Researcher: The target is thiamine biosynthesis protein ThiS from Burkholderiales: MTEALHIQLDGQPHNVPAHSTLATLIAALGHAPEAVGTAVNGAFVARAARGDHLLHDGDAVLLFQPIVGG

The starting nanobody, numbered sequentially, is: EVQLVESGGGLVQPGRSLTLSCAASGFSSPIQLMTWYRQAPGKQRELVAFIGRGGTKYADSVKGRFTISRDNAKNSIYLQMNSLRPEDTALYYCAAIGGDYDSPDGFEQYWGQGTQVTVSS

Predicted complex (target, then binder):
């Protein structure tokens, strides 16, 4: 097993360390937890659950921007 | 009331084609992502395909055989399934992620009831 996972982030190739969680990915990208919504492989992952969501090779991660002002 | 209604399932012979539909209604904000999942008896639910702002993605097991598409005017997605195999037999679910101001995250995932696809001689 490599030390990096090969995932997709918003449809683009992205590498993260082995054993990364969704929470660590979001933090590494510089987002506050409340600044984005997230889904992995089409399944919504609530911000409270991101710390327990282990990423795997081949995962497709999508970020959604909150609607500002309404 | 948010609803996702799947249709188009049935019994078909191997090698044949089938088109599934998922109609979404009751959403008060734009749908961010729509997804097809499937679950065979005794197996885990697996991703089949999704379509959203970042494009489309397919599971490796269906790539080249299935095509997801979206009709924004009807808030509907479709799954064209070609070259069906017995291992494609499953209950196929539609899911959607949309804005939800009552949710702590501002988003919620909604699920349909599923439509059965059976590929058998």
């Amino acid at each position: 097993m490599t030390e990096a996972l090969h995932i997709q982030l918003d449809g683009q190739p992205h590498n993260v360390p082995a054993h990364s969680t969704l929470a660590t990915l979001i933090a590494a990208l510089g987002h506050a937890p409340e600044a984005v919504g997230t889904a992995v492989n089409g399944a919504f992952v609530a911000r409270a659950a991101r710390g327990d969501h282990l990423l795997h090779d081949g995962d497709a991660v999508l970020l959604f921007q909150p609607i500002v002002g309404g | 009331e948010v609803q996702l209604v799947e249709s188009g399932g049935g019994l078909v012979q191997p090698g044949r084609s089938l088109t599934l539909s998922c109609a979404a209604s009751g959403f008060s904000s734009p749908i961010q992502l729509m997804t097809w999942y499937r679950q065979a008896p005794g197996k885990q639910r697996e991703l089949v395909a999704f379509i959203g702002r970042g494009g489309t993605k397919y599971a490796d097991s269906v790539k080249g055989r299935f095509t997801i598409s979206r009709d924004n005017a009807k808030n509907s997605i479709y799954l064209q399934m070609n070259s069906l195999r017995p291992e494609d037999t499953a209950l196929y679910y539609c899911a959607a992620i949309g804005g939800d101001y009552d949710s702590p995250d501002g988003f919620e995932q909604y699920w349909g009831q599923g439509t059965q696809v059976t590929v058998s001689s």

Modeller: All structures and outcomes here are computed, with no experimental measurement behind them.

Researcher: In the binder's CDR3, Tyr101 touches target Gly70, and Phe107 touches target Gly37, Phe44 and Phe64. Does Tyr101Phe/Phe107Val strengthen predicted binding?

Modeller: No, predicted binding weakens. The binder sits differently, with Phe101 against target Gly37, Phe44, Phe64 and Pro66, and Val107 reaching only Phe44. The new ring may be filling the vacated space.

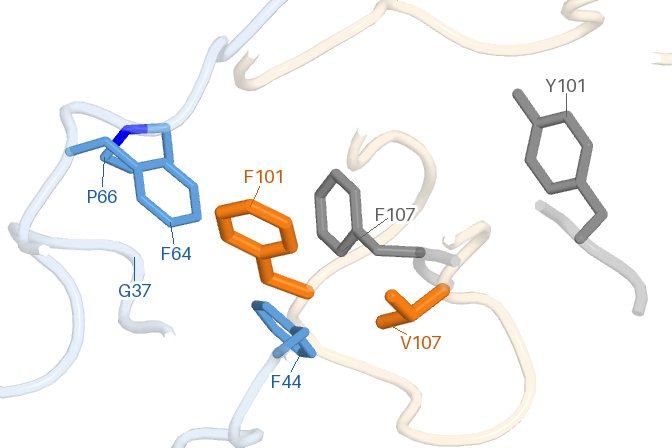
Tyr101Phe/Phe107Val near target Phe44 and Phe64, the old binder overlaid on the new pose, with old side chains gray, new ones orange and target residues blue. The close-ups each come from a single predicted structure, whose polar contacts are dashed; the text follows the consensus of the predictions, so the two can differ.

Researcher: CDR3's Asp105 touches target Phe44 and Ala46, and holds Arg47 by a salt bridge and backbone hydrogen bond. Asp105Glu: good idea or bad?

Modeller: Neither, really; predicted binding holds about steady. Glutamate keeps the packing and backbone bond but pairs with target Arg50, probably a comparable arrangement.

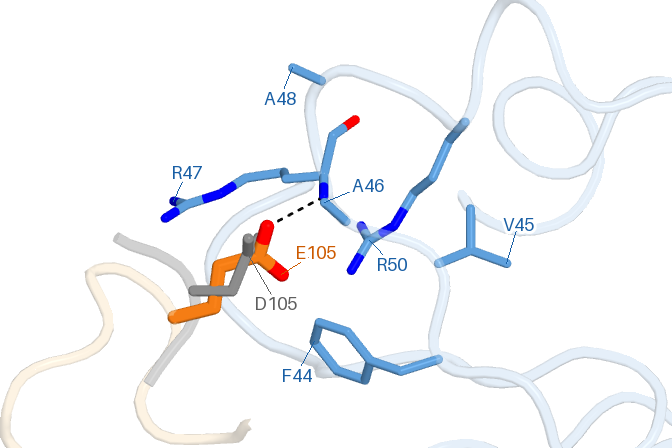
Asp105Glu beside target Phe44, Arg47 and Arg50.

Researcher: CDR1's Gln32 meets target Phe64, and CDR2's Lys57 meets target Ala60. How does Gln32Val/Lys57Asn affect the bound state?

Modeller: The modelled complex is stabilised, making this the working design. Val32 still meets Phe64, Asn57 only grazes Ala60, and binder Thr35 loses its hydrogen bond to target Gly42. Nonpolar valine may suit the ring better, but neither mutation is isolated.

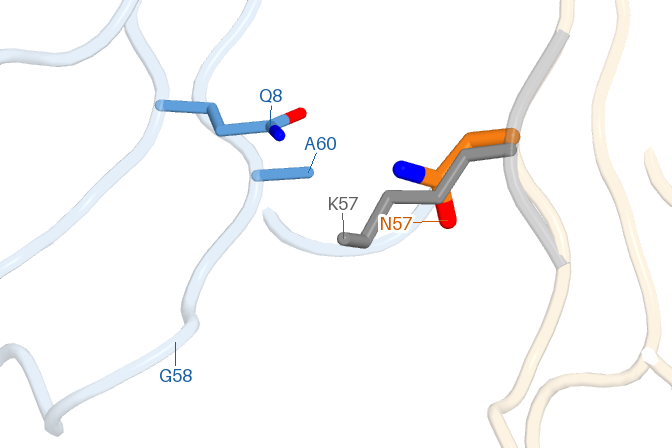
Lys57Asn beside target Gln8, Gly58 and Ala60.

Researcher: CDR2's Phe50 covers target Asn41, Gly42, Ala60 and Leu62, while binder Tyr101 now touches target Ile67. Would you keep Phe50Arg/Tyr101Arg or drop it?

Modeller: Drop it; predicted binding suffers badly, and no reliable pose emerges. These largely nonpolar contacts may accommodate charge poorly.

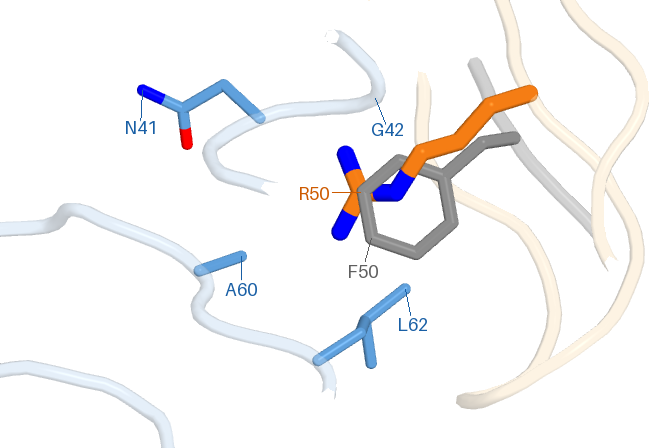
Phe50Arg beside target Asn41, Gly42, Ala60 and Leu62.

Researcher: CDR1's Leu33 rests on target Gly42, Leu62 and Phe64. Is Leu33Ile expected to bind more strongly?

Modeller: No, predicted binding weakens. Isoleucine loses the Gly42 contact, although binder Thr35 regains its bond there. Branching nearer the backbone may fit less well.

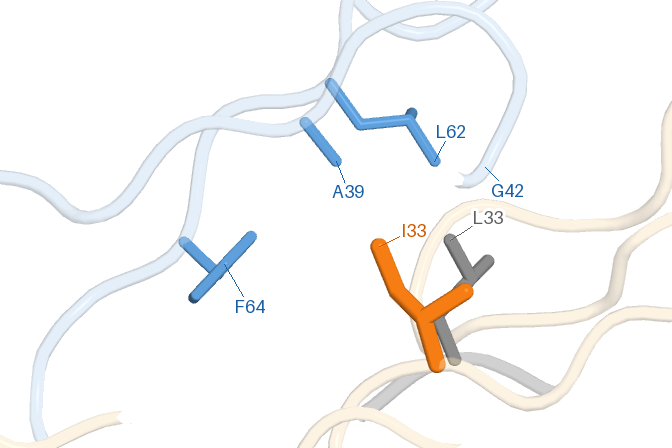
Leu33Ile beside target Gly42, Leu62 and Phe64.

Researcher: CDR3's Ile97 touches target Phe44 and Phe64. Binder Gln109 lies against target Ala43 and Phe44, hydrogen-bonding to the Gly42 and Phe44 backbone. Is Ile97Val/Gln109Tyr a good idea?

Modeller: A bad one; computed affinity drops sharply, leaving the placement uncertain. Tyrosine may crowd that backbone, while valine offers less packing.

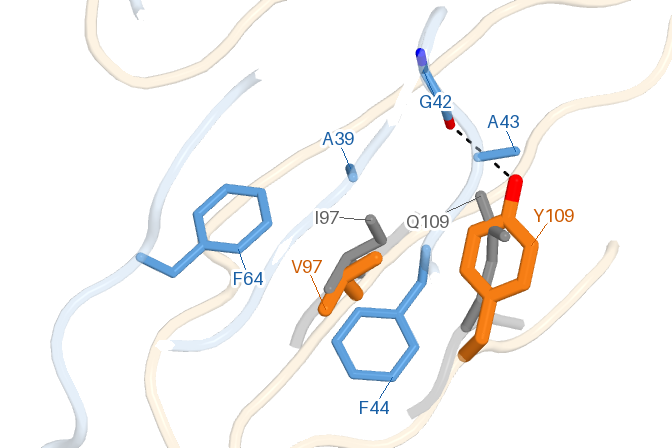
Ile97Val/Gln109Tyr beside target Gly42, Phe44 and Phe64.

Researcher: What does Asp105Thr, replacing the acid paired with target Arg47, do to the bound state?

Modeller: It is greatly destabilised in the prediction, with no dependable pose. Threonine cannot form a salt bridge, which is a likely cause.

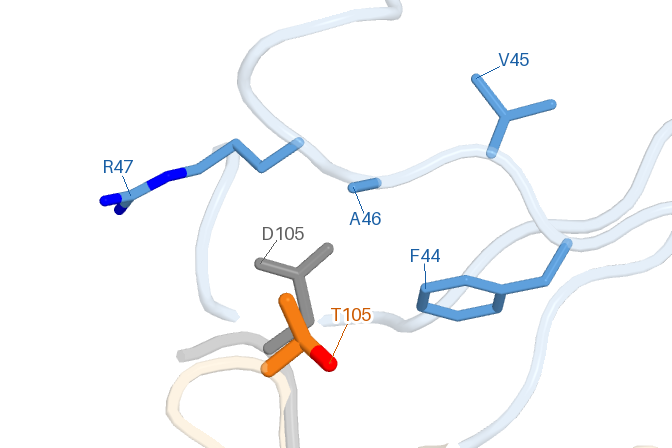
Asp105Thr beside target Phe44, Ala46 and Arg47.

Researcher: Asp105Tyr/Gly106Leu replaces that acid and the neighbouring glycine, which brushes target Ile67. Keep or drop?

Modeller: Drop it; predicted binding is far weaker, and the contacts are uncertain. Lost charge, added bulk and reduced loop flexibility could all contribute.

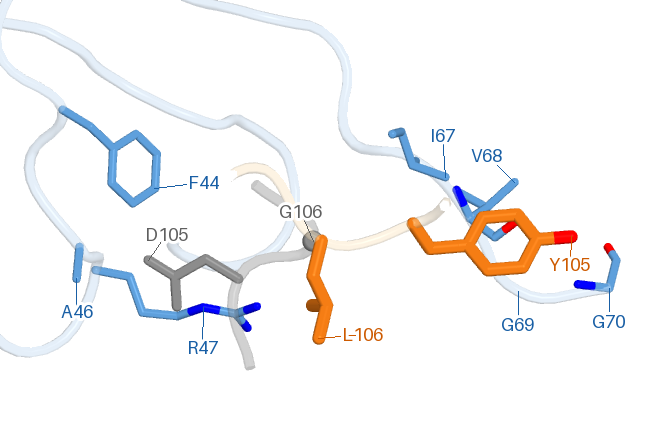
Asp105Tyr/Gly106Leu overlaid on the earlier pose, near target Arg47 and Ile67.

Researcher: Binder Phe107 spans target Gly37, Phe44 and Phe64 through Pro66, and binder Gln109 bonds to the target backbone. Does Phe107Val/Gln109Tyr improve predicted binding?

Modeller: No, it falls steeply, and the prediction cannot place the binder reliably. Losing both a broad ring and a hydrogen-bonding amide probably costs too much.

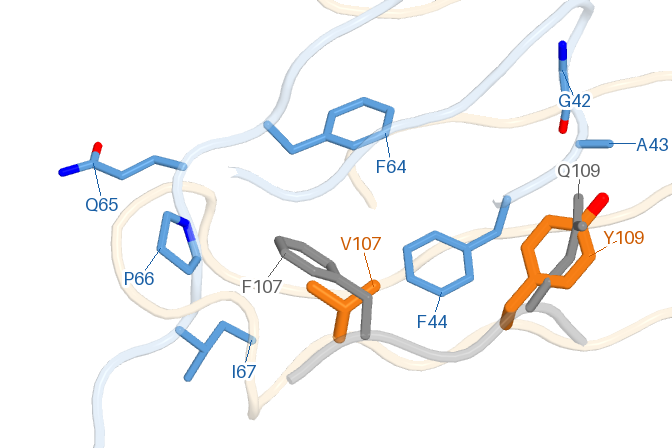
Phe107Val/Gln109Tyr overlaid on the earlier pose, near target Phe44 and Phe64.

Researcher: Asp105Met puts a flexible, nonpolar chain where the acid meets target Arg47. Good idea or bad?

Modeller: Bad; expected affinity plunges, without a trustworthy pose. Since glutamate is tolerated, the missing negative charge is the likely problem.

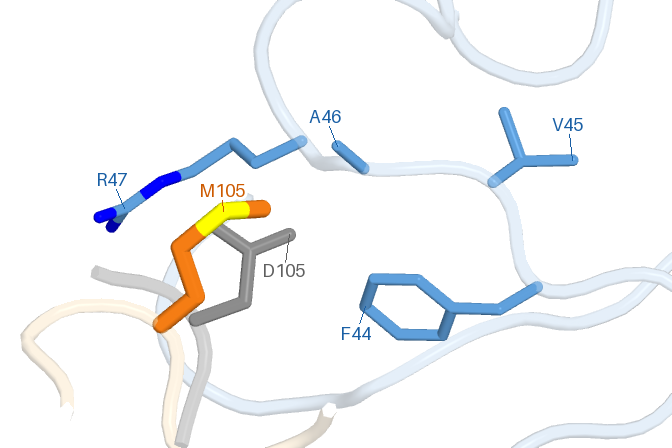
Asp105Met beside target Phe44, Ala46 and Arg47.

Researcher: Phe107Trp/Gln109Glu enlarges the ring on target Phe44 and Phe64 and replaces the backbone-bonding amide with an acid. How does the bound state respond?

Modeller: It is predicted to be destabilised. Trp107 loses target Gly37, and Glu109 loses both backbone bonds, perhaps because a carboxylate cannot donate hydrogen bonds. A new salt bridge from binder Arg53 to target Asp10 apparently fails to compensate.

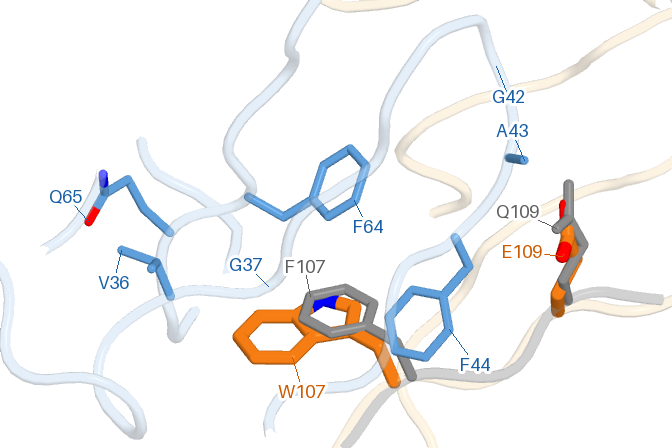
Phe107Trp/Gln109Glu beside target Gly42, Phe44 and Phe64.

Researcher: Binder Val32 and Phe107 both touch target Phe64. Would you keep Val32Phe/Phe107Met?

Modeller: Drop it; modelled binding suffers. Both still touch Phe64, but the pose shifts, Met107 misses target Gly37, Gln65 and Pro66, and binder Pro104 loses its backbone bond to target Arg47. Methionine may cover this surface less well, though Phe32 could contribute.

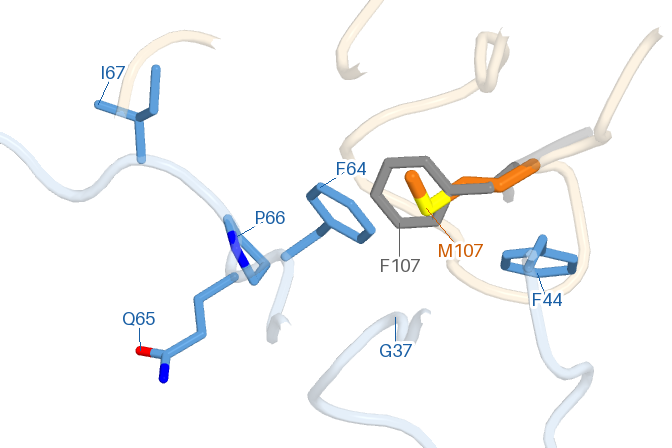
Phe107Met beside target Phe44, Phe64 and Pro66.

Researcher: Binder Asn57 scarcely reaches target Ala60. Does Asn57His bring stronger predicted binding?

Modeller: Yes, predicted binding strengthens, and histidine joins the working design. It rests against Ala60, while the binder's framework Tyr37 gains packing on target Gly42. The ring probably fills the gap better.

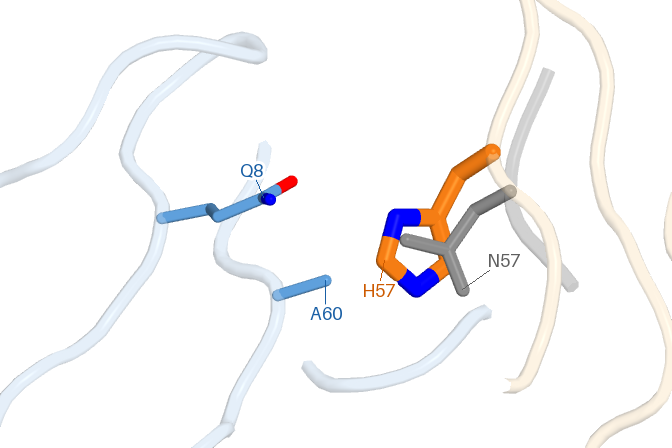
Asn57His beside target Gln8 and Ala60.

Researcher: CDR3's Gly99 has no consistent contact, while Gln109 bonds to target Gly42 and Phe44. Gly99Ala/Gln109Asn: good idea or bad?

Modeller: Good; computed affinity rises, and both enter the working design. Ala99 grazes target Ile67, and Asn109 keeps the packing and the Phe44 bond. Binder Ile97 gains target Ala43, but it and Leu33 lose target Phe64. These mixed changes don't explain the gain or single out either mutation.

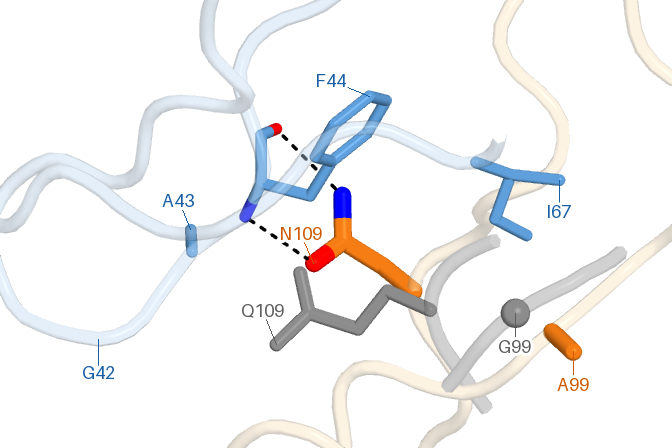
Gly99Ala/Gln109Asn beside target Ala43, Phe44 and Ile67.

Researcher: CDR3's Gly98 has no lasting contact, and Glu108 skims target Phe44. How would you characterise the impact of Gly98Ala/Glu108Tyr?

Modeller: The modelled complex is destabilised. Neither new residue steadily touches the target, but binder Ile97 and Asn109 lose target Ala43 while packing on target Phe64 and Ile67 grows. The effect may be indirect, through loop shape.

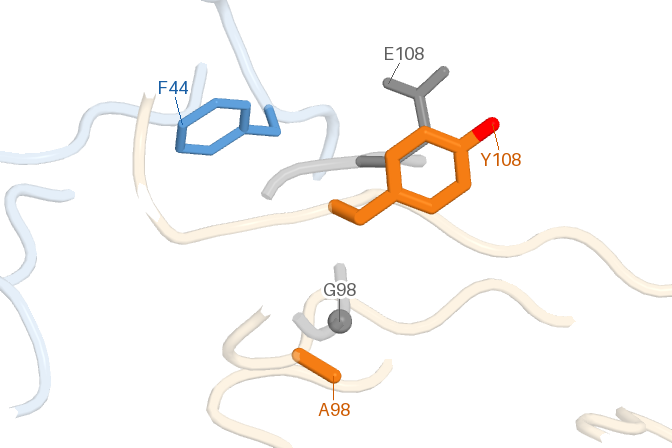
Gly98Ala/Glu108Tyr near target Phe44.

Researcher: Binder Phe50 touches target Asn41, Gly42 and Ala60, the last shared with binder His57. Keep or drop Phe50Tyr/His57Tyr?

Modeller: Either way; predicted binding hardly shifts, so the working design stays. Tyr50 retains only Gly42, and Tyr57 holds Ala60. Keeping rings at both positions may suffice.

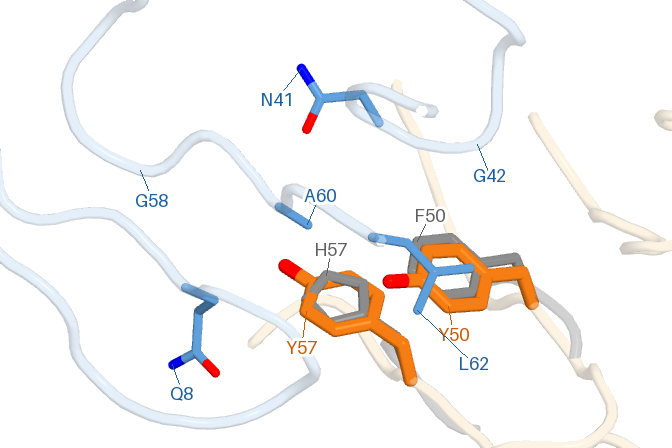
Phe50Tyr/His57Tyr beside target Asn41, Gly42 and Ala60.

Researcher: Binder Val32 meets target Phe64, and Leu33 meets target Gly42 and Leu62. Does Val32Trp/Leu33Val tighten predicted binding?

Modeller: No, predicted binding weakens. Trp32 adds target Ile67, but Val33 touches only Phe64, and binder Tyr37 loses its Gly42 packing. That echoes Leu33Ile, suggesting leucine's shape matters, though tryptophan may share the blame.

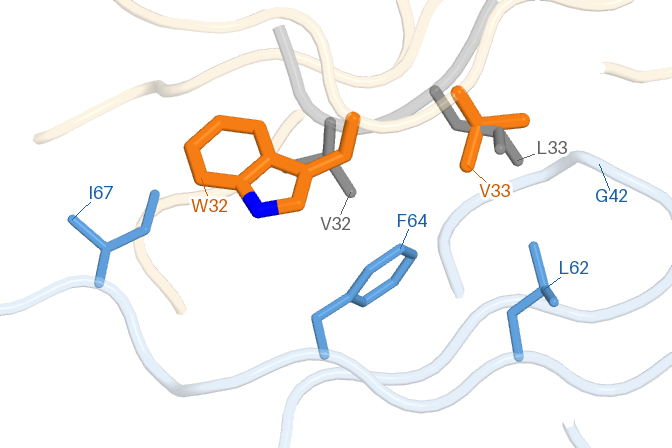
Val32Trp/Leu33Val beside target Gly42, Leu62, Phe64 and Ile67.

Researcher: Which design comes out best?

Modeller: Gln32Val/Lys57His/Gly99Ala/Gln109Asn is predicted to bind far better than the start, with moderate confidence in its interface: EVQLVESGGGLVQPGRSLTLSCAASGFSSPIVLMTWYRQAPGKQRELVAFIGRGGTHYADSVKGRFTISRDNAKNSIYLQMNSLRPEDTALYYCAAIGADYDSPDGFENYWGQGTQVTVSS

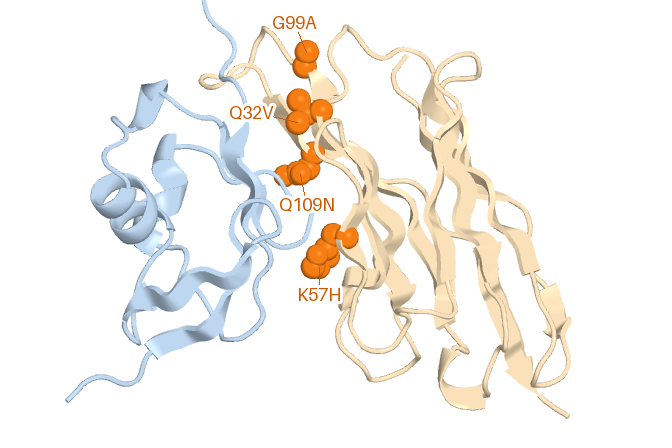
The final complex, with the target pale blue, the binder pale orange and changed side chains as orange spheres.

Researcher: What does this target want from a binder?

Modeller: The predictions favour an acid at binder position 105, near target Arg47, and phenylalanine at 107, across target Phe44 and Phe64. They also favour an amide at binder 109 to bond with the Phe44 backbone, leucine at 33 against target Gly42 and Leu62, and a ring such as histidine at 57 against target Ala60. Binder Val32 and Ala99 belong to the best design, but like the choices at 107 and 109, their support comes from paired mutations. Binder Thr35 and Tyr37 bond to the target backbone and remain untested.

Above all, the predictions argue against removing the charge at binder 105. Variants with tyrosine at 109, or arginines replacing the rings at 50 and 101, also fare very poorly, and even residues with little direct contact deserve caution.